# Designing a minibinder for a clostridial bS18 acetyltransferase

A tryptophan, its broad indole ring carried on a beta strand, is the most distinctive residue of this site. The target is the [ribosomal protein bS18]-alanine N-acetyltransferase from Clostridia, and the binder was a 70-residue miniprotein. All structures and binding outcomes here were computed, and none was measured.

Target sequence: MPDVQIRALTEADVPAVHEIERLCFPMPWSEASILHDLTENPAARWLTLLEDGRLAAYAGMWLIIDEAHVTNVAVHPDFRRRGYGERILRALMDLARDTCMGLITLEVRRSNEAAQALYHKAGFLDVGYRKRYYEDNKEDALIMYCQL

Starting binder: MIRYSLFIDGKLKLSQVTEEESFSRALRAFLNVYRRYRKGRVAEDDEISVTLERRGREATLPILRENERI

The two are predicted to dock like this:
């Protein structure tokens, strides 16, 4: 029933993306950093998912030669449990594939079991850890990757 | 082997070859070095970038202060 659209993120979306950043992450990117990555980083690709015109989720990545590196995946808390995390992630993976990336990789907190389950469902595999990666609590990162 | 090179305002400041086999791992290695390097050396409005290179192929990424974690 709801109208769901996935499209490239625009400058007009940045304030809503920043609001979701603050709701979802202990160390959110600033609004200025998001805008700079969108407008000044030729490697960056950002997608957003809208439900009835409201920004419900977004995902970003950097295209690094032949590897995509996911920078952010987030779902607005009010829009969770609607499959939007999986939908935006798969759209990002399709974009990486369409731009000839051979793999896609990411970091996730070892304590973030929900995100890990999402990535496993999408075909990511655990490939390593980064000690003390997250500055706020010195939590290790789980490194995951998916062949494209 | 992947080389990363840090530029501030277009000037090369450091360059190292890593043992890392992937660009994402090399980026992570760079960010660890950069966190220590930036202390007292980087102003708020400096233009900061990193170049990752293997066998003549390269990618350049702008680095904001907040992006150092990635």
């Amino acid at each position: 029933m709801p109208d769901v659209q996935i499209r490239a993120l625009t400058e007009a979306d940045v304030p809503a993306v920043h609001e979701i950043e603050r709701l979802c992450f202990p160390m959110p990117w600033s609004e200025a950093s998001i805008l700079h990555d969108l407008t000044e980083n030729p490697a960056a690709r950002w997608l957003t998912l809208l439900e009835d015109g409201r920004l419900a989720a977004y995902a970003g990545m950097w295209l690094i030669i032949d590897e995509a590196h996911v920078t952010n995946v987030a779902v607005h808390p009010d829009f969770r449990r609607r499959g939007y995390g999986e939908r935006i992630l798969r759209a990002l993976m399709d974009l990486a594939r369409d731009t000839c990336m051979g793999l896609i990789t990411l970091e996730v907190r070892r304590s973030n079991e929900a995100a890990q389950a999402l990535y496993h469902k999408a075909g990511f595999l655990d490939v390593g850890y980064r000690k003390r990666y997250y500055e706020d609590n010195k939590e290790d990162a789980l490194i995951m990757y998916c062949q494209l | 082997m992947i080389r990363y090179s840090l530029f501030i305002d277009g000037k090369l400041k450091l360059s190292q070859v890593t043992e890392e086999e992937s660009f994402s791992r090399a980026l992570r290695a760079f960010l660890n070095v950069y966190r220590r390097y930036r202390k007292g050396r980087v102003a708020e409005d400096d233009e900061i970038s990193v170049t990752l290179e293997r066998r003549g192929r390269e990618a350049t990424l702008p680095i904001l202060r907040e992006n150092e974690r990635i």

Each variant was compared with the parent sequence, the best design up to that point. Edits always refer to the binder.

## The first helix and the C-terminal segment

R28M gave a predicted gain and became the parent sequence. The starting design had no reliable placement on the target, whereas Met28, in the binder's first helix, settled against target His69, Glu107, Arg130, Tyr133 and Ile143. A flexible, uncharged side chain probably suited this mixed surface better than an arginine beside the target's own Arg130.

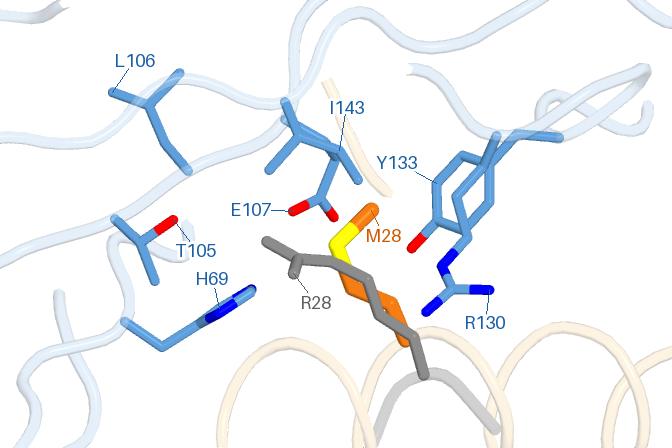
R28M near target His69, Glu107, Arg130, Tyr133 and Ile143, with the old side chain gray, the new one orange and target residues blue. Dashes in these pictures mark polar contacts in a single prediction; the description keeps to bonds found in a majority of the models.

For I8V/L61I/L64R the predicted effect was positive, and all three edits were kept. Binder position 8 made no lasting contact, and strand position 61 stayed against target Trp62 and Ile64. Loop position 64 shifted from target Trp29 and Ser33 to Ala32, Ser33 and His36. No edit could be credited individually.

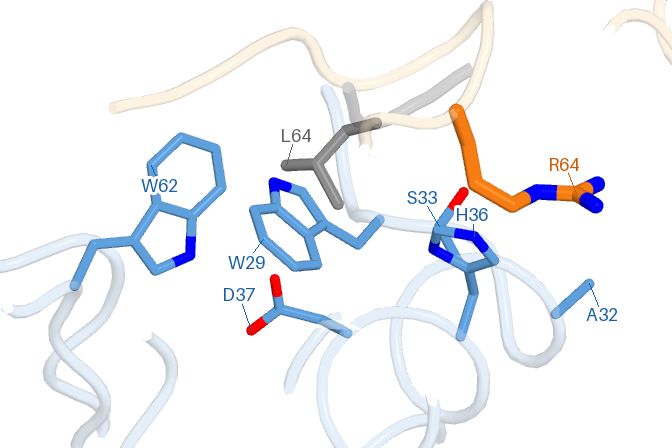
L64R with target Trp29, Ala32, Ser33 and His36.

R35G/I63T brought a large predicted loss and was dropped. No dependable complex remained. Binder Arg35 had hydrogen-bonded to the backbone of target Tyr133 and formed a salt bridge with Glu135, while binder Ile63 had touched target Trp62. Glycine removes the side chain and tends to destabilize helices, although either edit could have been responsible.

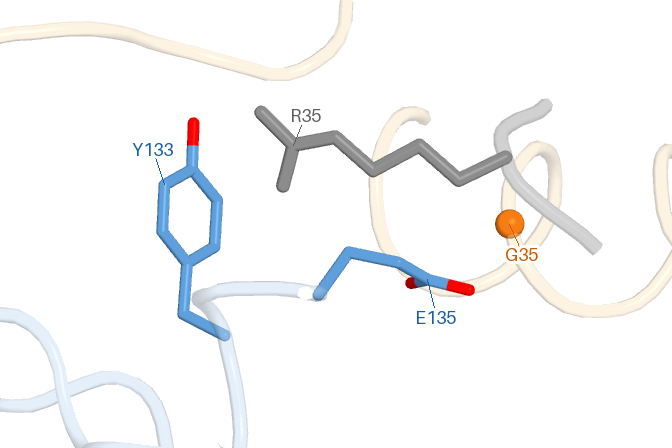
R35G beside target Tyr133 and Glu135.

P62T/I63H/R69H was predicted to bind much more weakly and was discarded. It also lacked a convincing pose. The edits replaced binder Pro62, which lay against target His36, Asn41 and Pro42; Ile63, against target Trp62; and Arg69, which paired with target Glu21 and touched Phe25 and Trp29. Their separate costs were unknown.

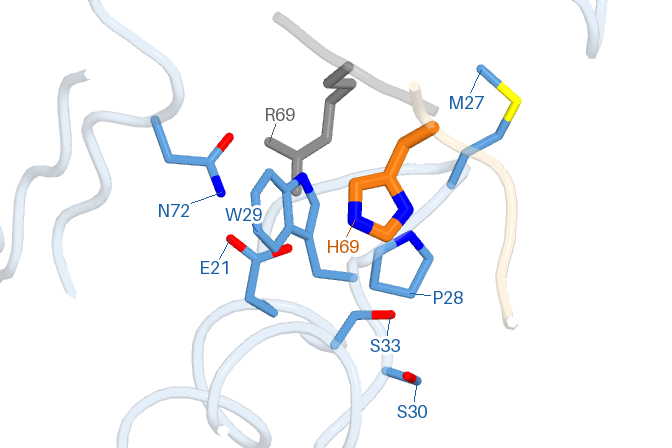
R69H with target Glu21 and Trp29.

## Around target His69 and Trp62

With S24H/I61V the predicted effect was negative, so the parent sequence stood. Binder His24 retained the serine's hydrogen bonds to target Glu67, His69 and Thr105, and Val61 still met target Trp62 and Ile64. Binder Ile63 and Ile70 lost contacts, but the edited positions offered no clear explanation.

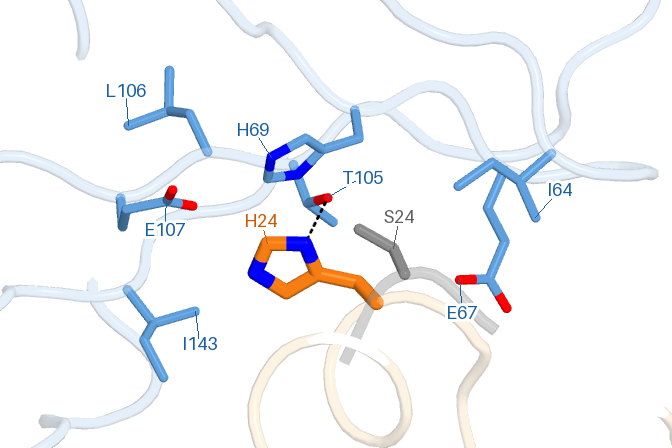
S24H among target Glu67, His69 and Thr105.

L31F produced a large predicted gain and was carried forward. The helix leucine had only grazed target Tyr133, but the phenylalanine reached target Trp62, suggesting that an aromatic ring covered the indole well. Elsewhere, binder Lys39 gained a salt bridge to target Glu135, while binder Ile63 left Trp62.

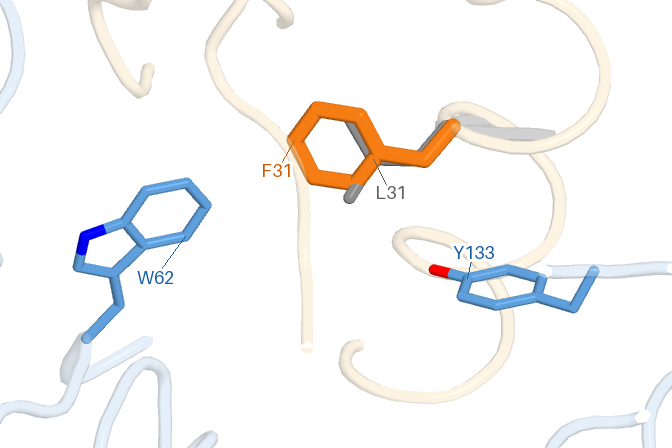
L31F with target Trp62 and Tyr133.

E20P was predicted to bind more weakly and was not kept. Binder Glu20, in the loop before the helix, had formed a salt bridge with target Arg130, which proline could not replace. Binder Leu27 and Met28 also lost touch with target His69, so the stiffer loop may have shifted the helix.

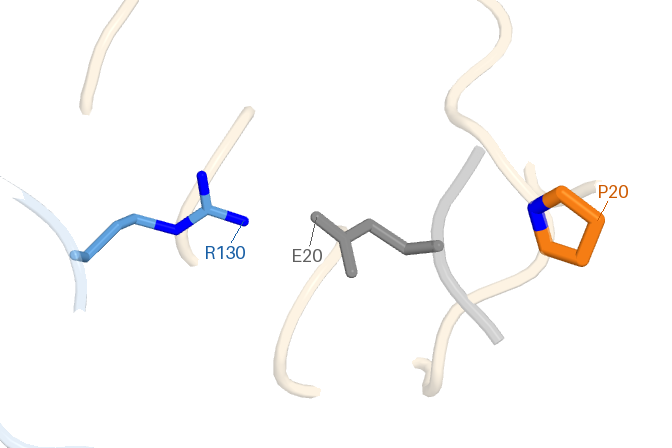
E20P beside target Arg130.

L27Y was rejected after a large predicted loss. Binder Leu27 had nestled against target Trp62 and His69, and with tyrosine the binder found no reliable position. The larger, hydroxyl-bearing ring probably did not fit that space.

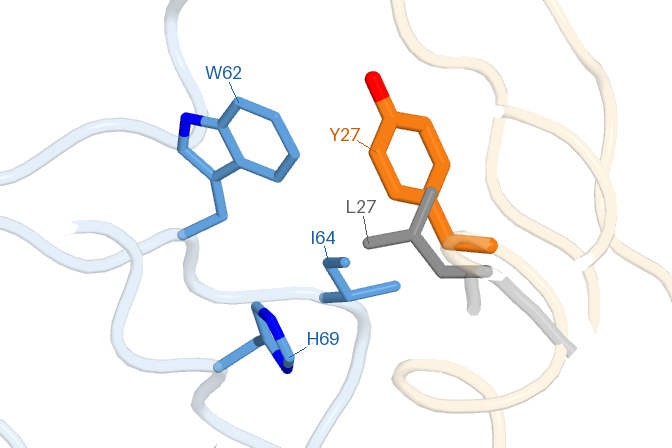
L27Y near target Trp62, Ile64 and His69.

## Along the strand, loop and helix

E58R left predicted binding essentially unchanged, and the parent sequence was retained. Either residue on this binder strand merely brushed target Ile65, which may explain why reversing the charge mattered so little.

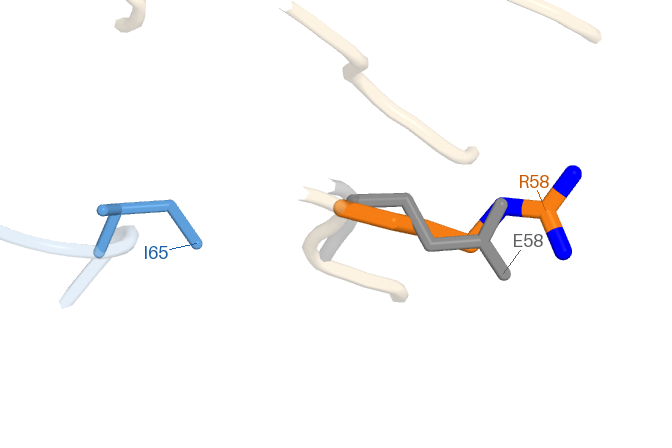
E58R beside target Ile65.

S24N/I70F gave a predicted loss and was set aside. Binder Asn24 hydrogen-bonded to target Thr105 but lacked the serine's side-chain bonds to Glu67 and His69. Binder Phe70 reached target Trp62 and His69, which the isoleucine had not, while Leu27 and Met28 in the helix lost His69. New contacts thus came at the expense of existing ones.

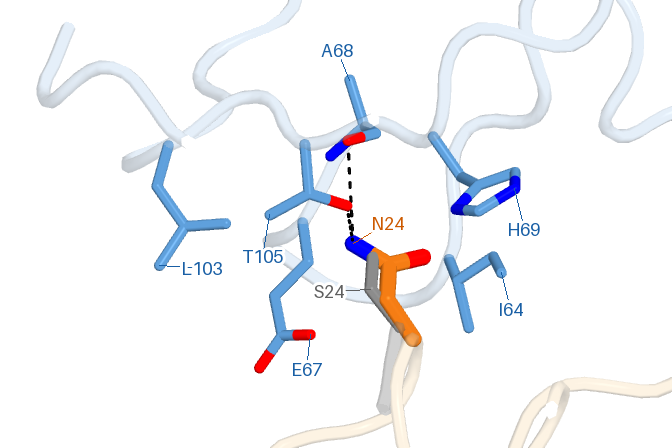
S24N with target Glu67, His69 and Thr105.

For M28R/R57K/R64L the predicted effect was strongly negative, and the edits were dropped. Binder positions 57 and 64 kept their contacts. Arg28 gained a salt bridge to target Glu107 and a hydrogen bond to Thr105, but binder Glu20 lost target Arg130 and binder Ser24 lost target His69. Although not isolated here, the return to arginine agreed with the earlier preference for methionine.

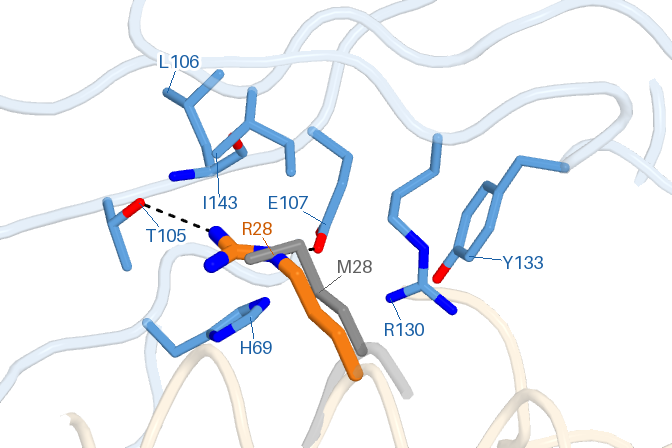
M28R among target Thr105, Glu107 and Arg130.

## Near target Arg130 and Glu67

R25L/N32E was predicted to bind more tightly and became the parent sequence. Binder Arg25 had hydrogen-bonded to the backbone of target Val127 but placed positive charge near Arg130; leucine instead rested on target Ile143. Further along the helix, Glu32 formed a salt bridge with target Arg130, where asparagine had only skimmed Tyr133. Both edits plausibly improved the charge match, though neither was tested alone.

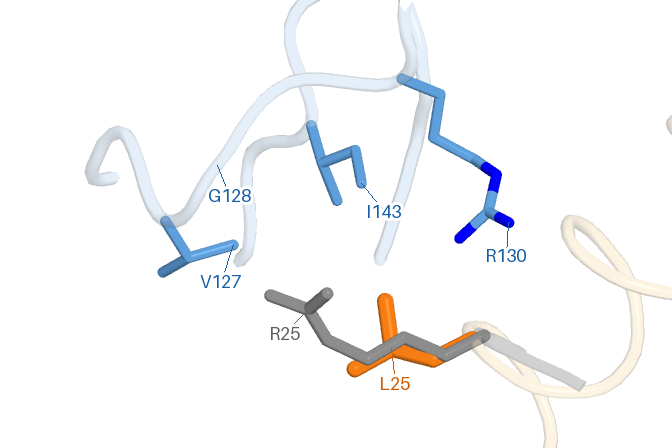
R25L with target Val127, Arg130 and Ile143.

A large predicted loss ruled out F23K/S24Y/P62Q. The complex could no longer be modelled with confidence. Binder Phe23 had covered target Ile64, Ile65 and Glu67, Ser24 had hydrogen-bonded to target His69, and Pro62 had met target His36 and Asn41. Charge against the isoleucines or bulk at position 24 could each have been costly, as could losing the proline.

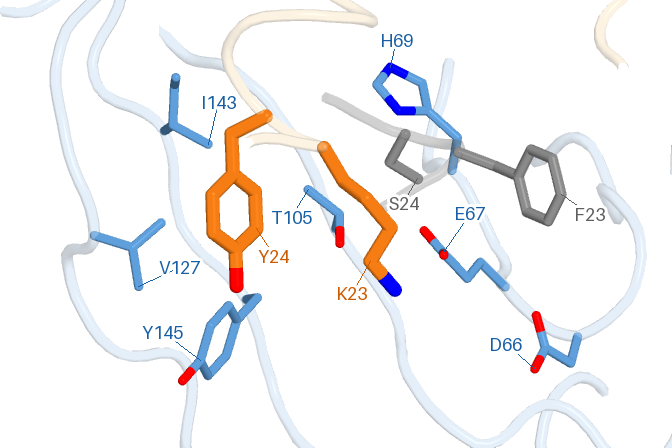
S24Y and F23K laid onto the parent's pose, near target Glu67, His69 and Thr105.

S24N alone was predicted to bind far more weakly and was not adopted. Asparagine added hydrogen bonds to target Thr105 and the Ala68 backbone but gave up the one to His69, and binder Arg69 lost its salt bridge to target Glu21. Since every variant with a larger residue at position 24 had fared worse, serine's small size probably mattered more than extra bonding.

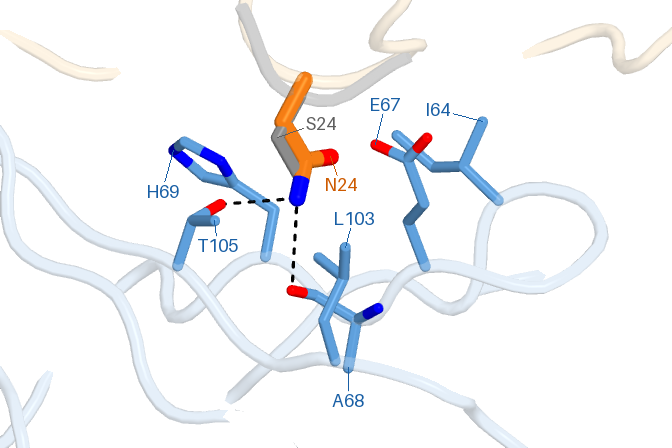
S24N with target Glu67, Ala68, His69 and Thr105.

The predicted effect of F23Y/N67Q was neutral, and the parent sequence stayed. Binder Tyr23 reproduced the phenylalanine's contacts, suggesting that either ring could serve. Binder Gln67 still lay against target Trp29 and reached Trp62, but lost a backbone hydrogen bond to Trp29.

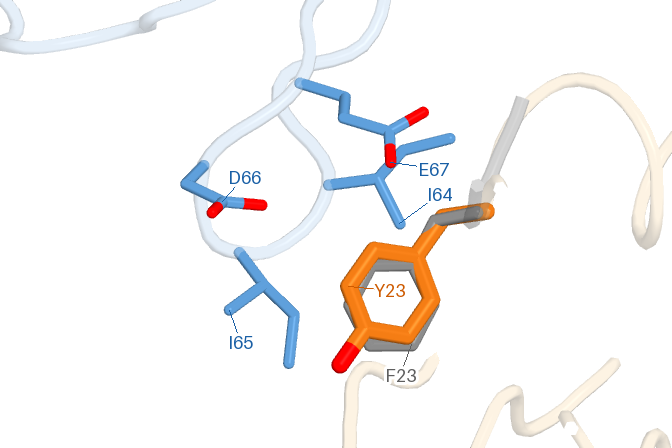
F23Y against target Ile64, Ile65 and Glu67.

## The loops

S22T/N67Q/E68F yielded a predicted gain and was carried forward. Binder Thr22 gave up the serine's hydrogen bond to target Glu67. Binder Gln67 stayed on target Trp29 and now hydrogen-bonded to Asp37, while Phe68 met target Met27, which the glutamate had not. That nonpolar contact was a plausible contributor, but the edits were not separated.

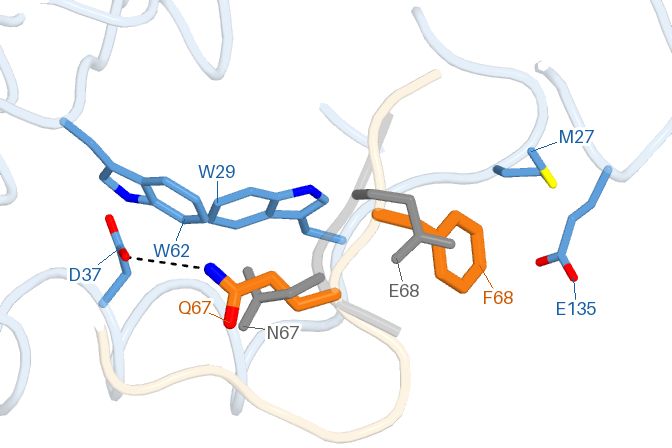
N67Q and E68F with target Met27, Trp29 and Asp37.

R64F had a negative predicted effect and was discarded. The ring kept the arginine's contacts with target Ser33 and His36 and added Ala32, so local packing did not explain the loss. Further away, binder Leu27 lost target His69, and binder Arg35 exchanged contacts with target Arg132 and Tyr133 for a salt bridge to Glu135.

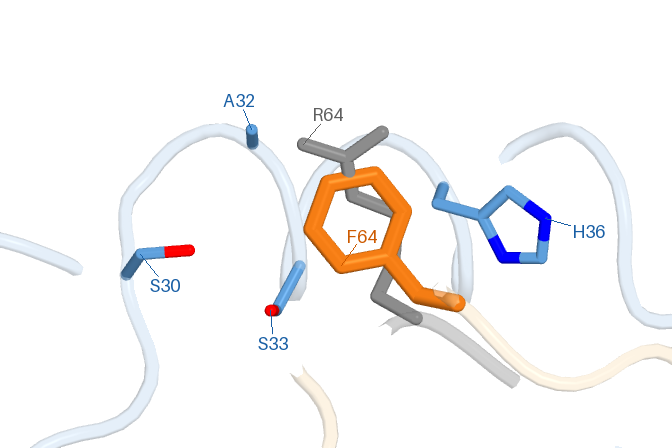
R64F beside target Ala32, Ser33 and His36.

## The interface as a whole

The best design combined I8V/S22T/R25L/R28M/L31F/N32E/L61I/L64R/N67Q/E68F. It had a confidently modelled interface and was predicted to bind much more tightly than the start.

Final binder: MIRYSLFVDGKLKLSQVTEEETFSLALMAFFEVYRRYRKGRVAEDDEISVTLERRGREATIPIRREQFRI

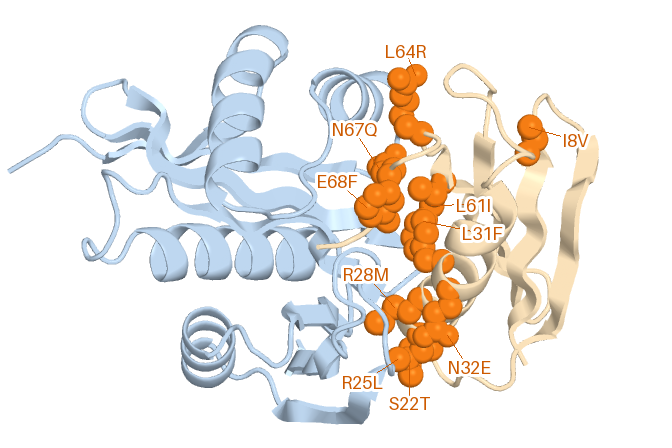
The final complex, with the target pale blue, the binder pale orange and side chains that differ from the start as orange spheres.

The predictions favored a largely nonpolar helix face on the binder: an aromatic ring at 23 over target Ile64 and Ile65, Leu25 on target Ile143, Met28 beside target His69, and Leu27 and Phe31 on target Trp62. Within that face, position 24 needed a small hydrogen-bonding serine near target Glu67 and His69.

Around this core, the favored design matched charges, with binder Glu20 and Glu32 facing target Arg130, and binder Arg35, Arg38 and Lys39 near target Glu135. Binder Ile61, Pro62, Arg64, Gln67 and Phe68 extended the interface from target Trp62 to His36, Trp29 and Met27, although their individual contributions were less certain.

The predictions argued against larger residues at binder position 24, tyrosine at 27, proline at 20, phenylalanine at 64, and positive charge close to target Arg130.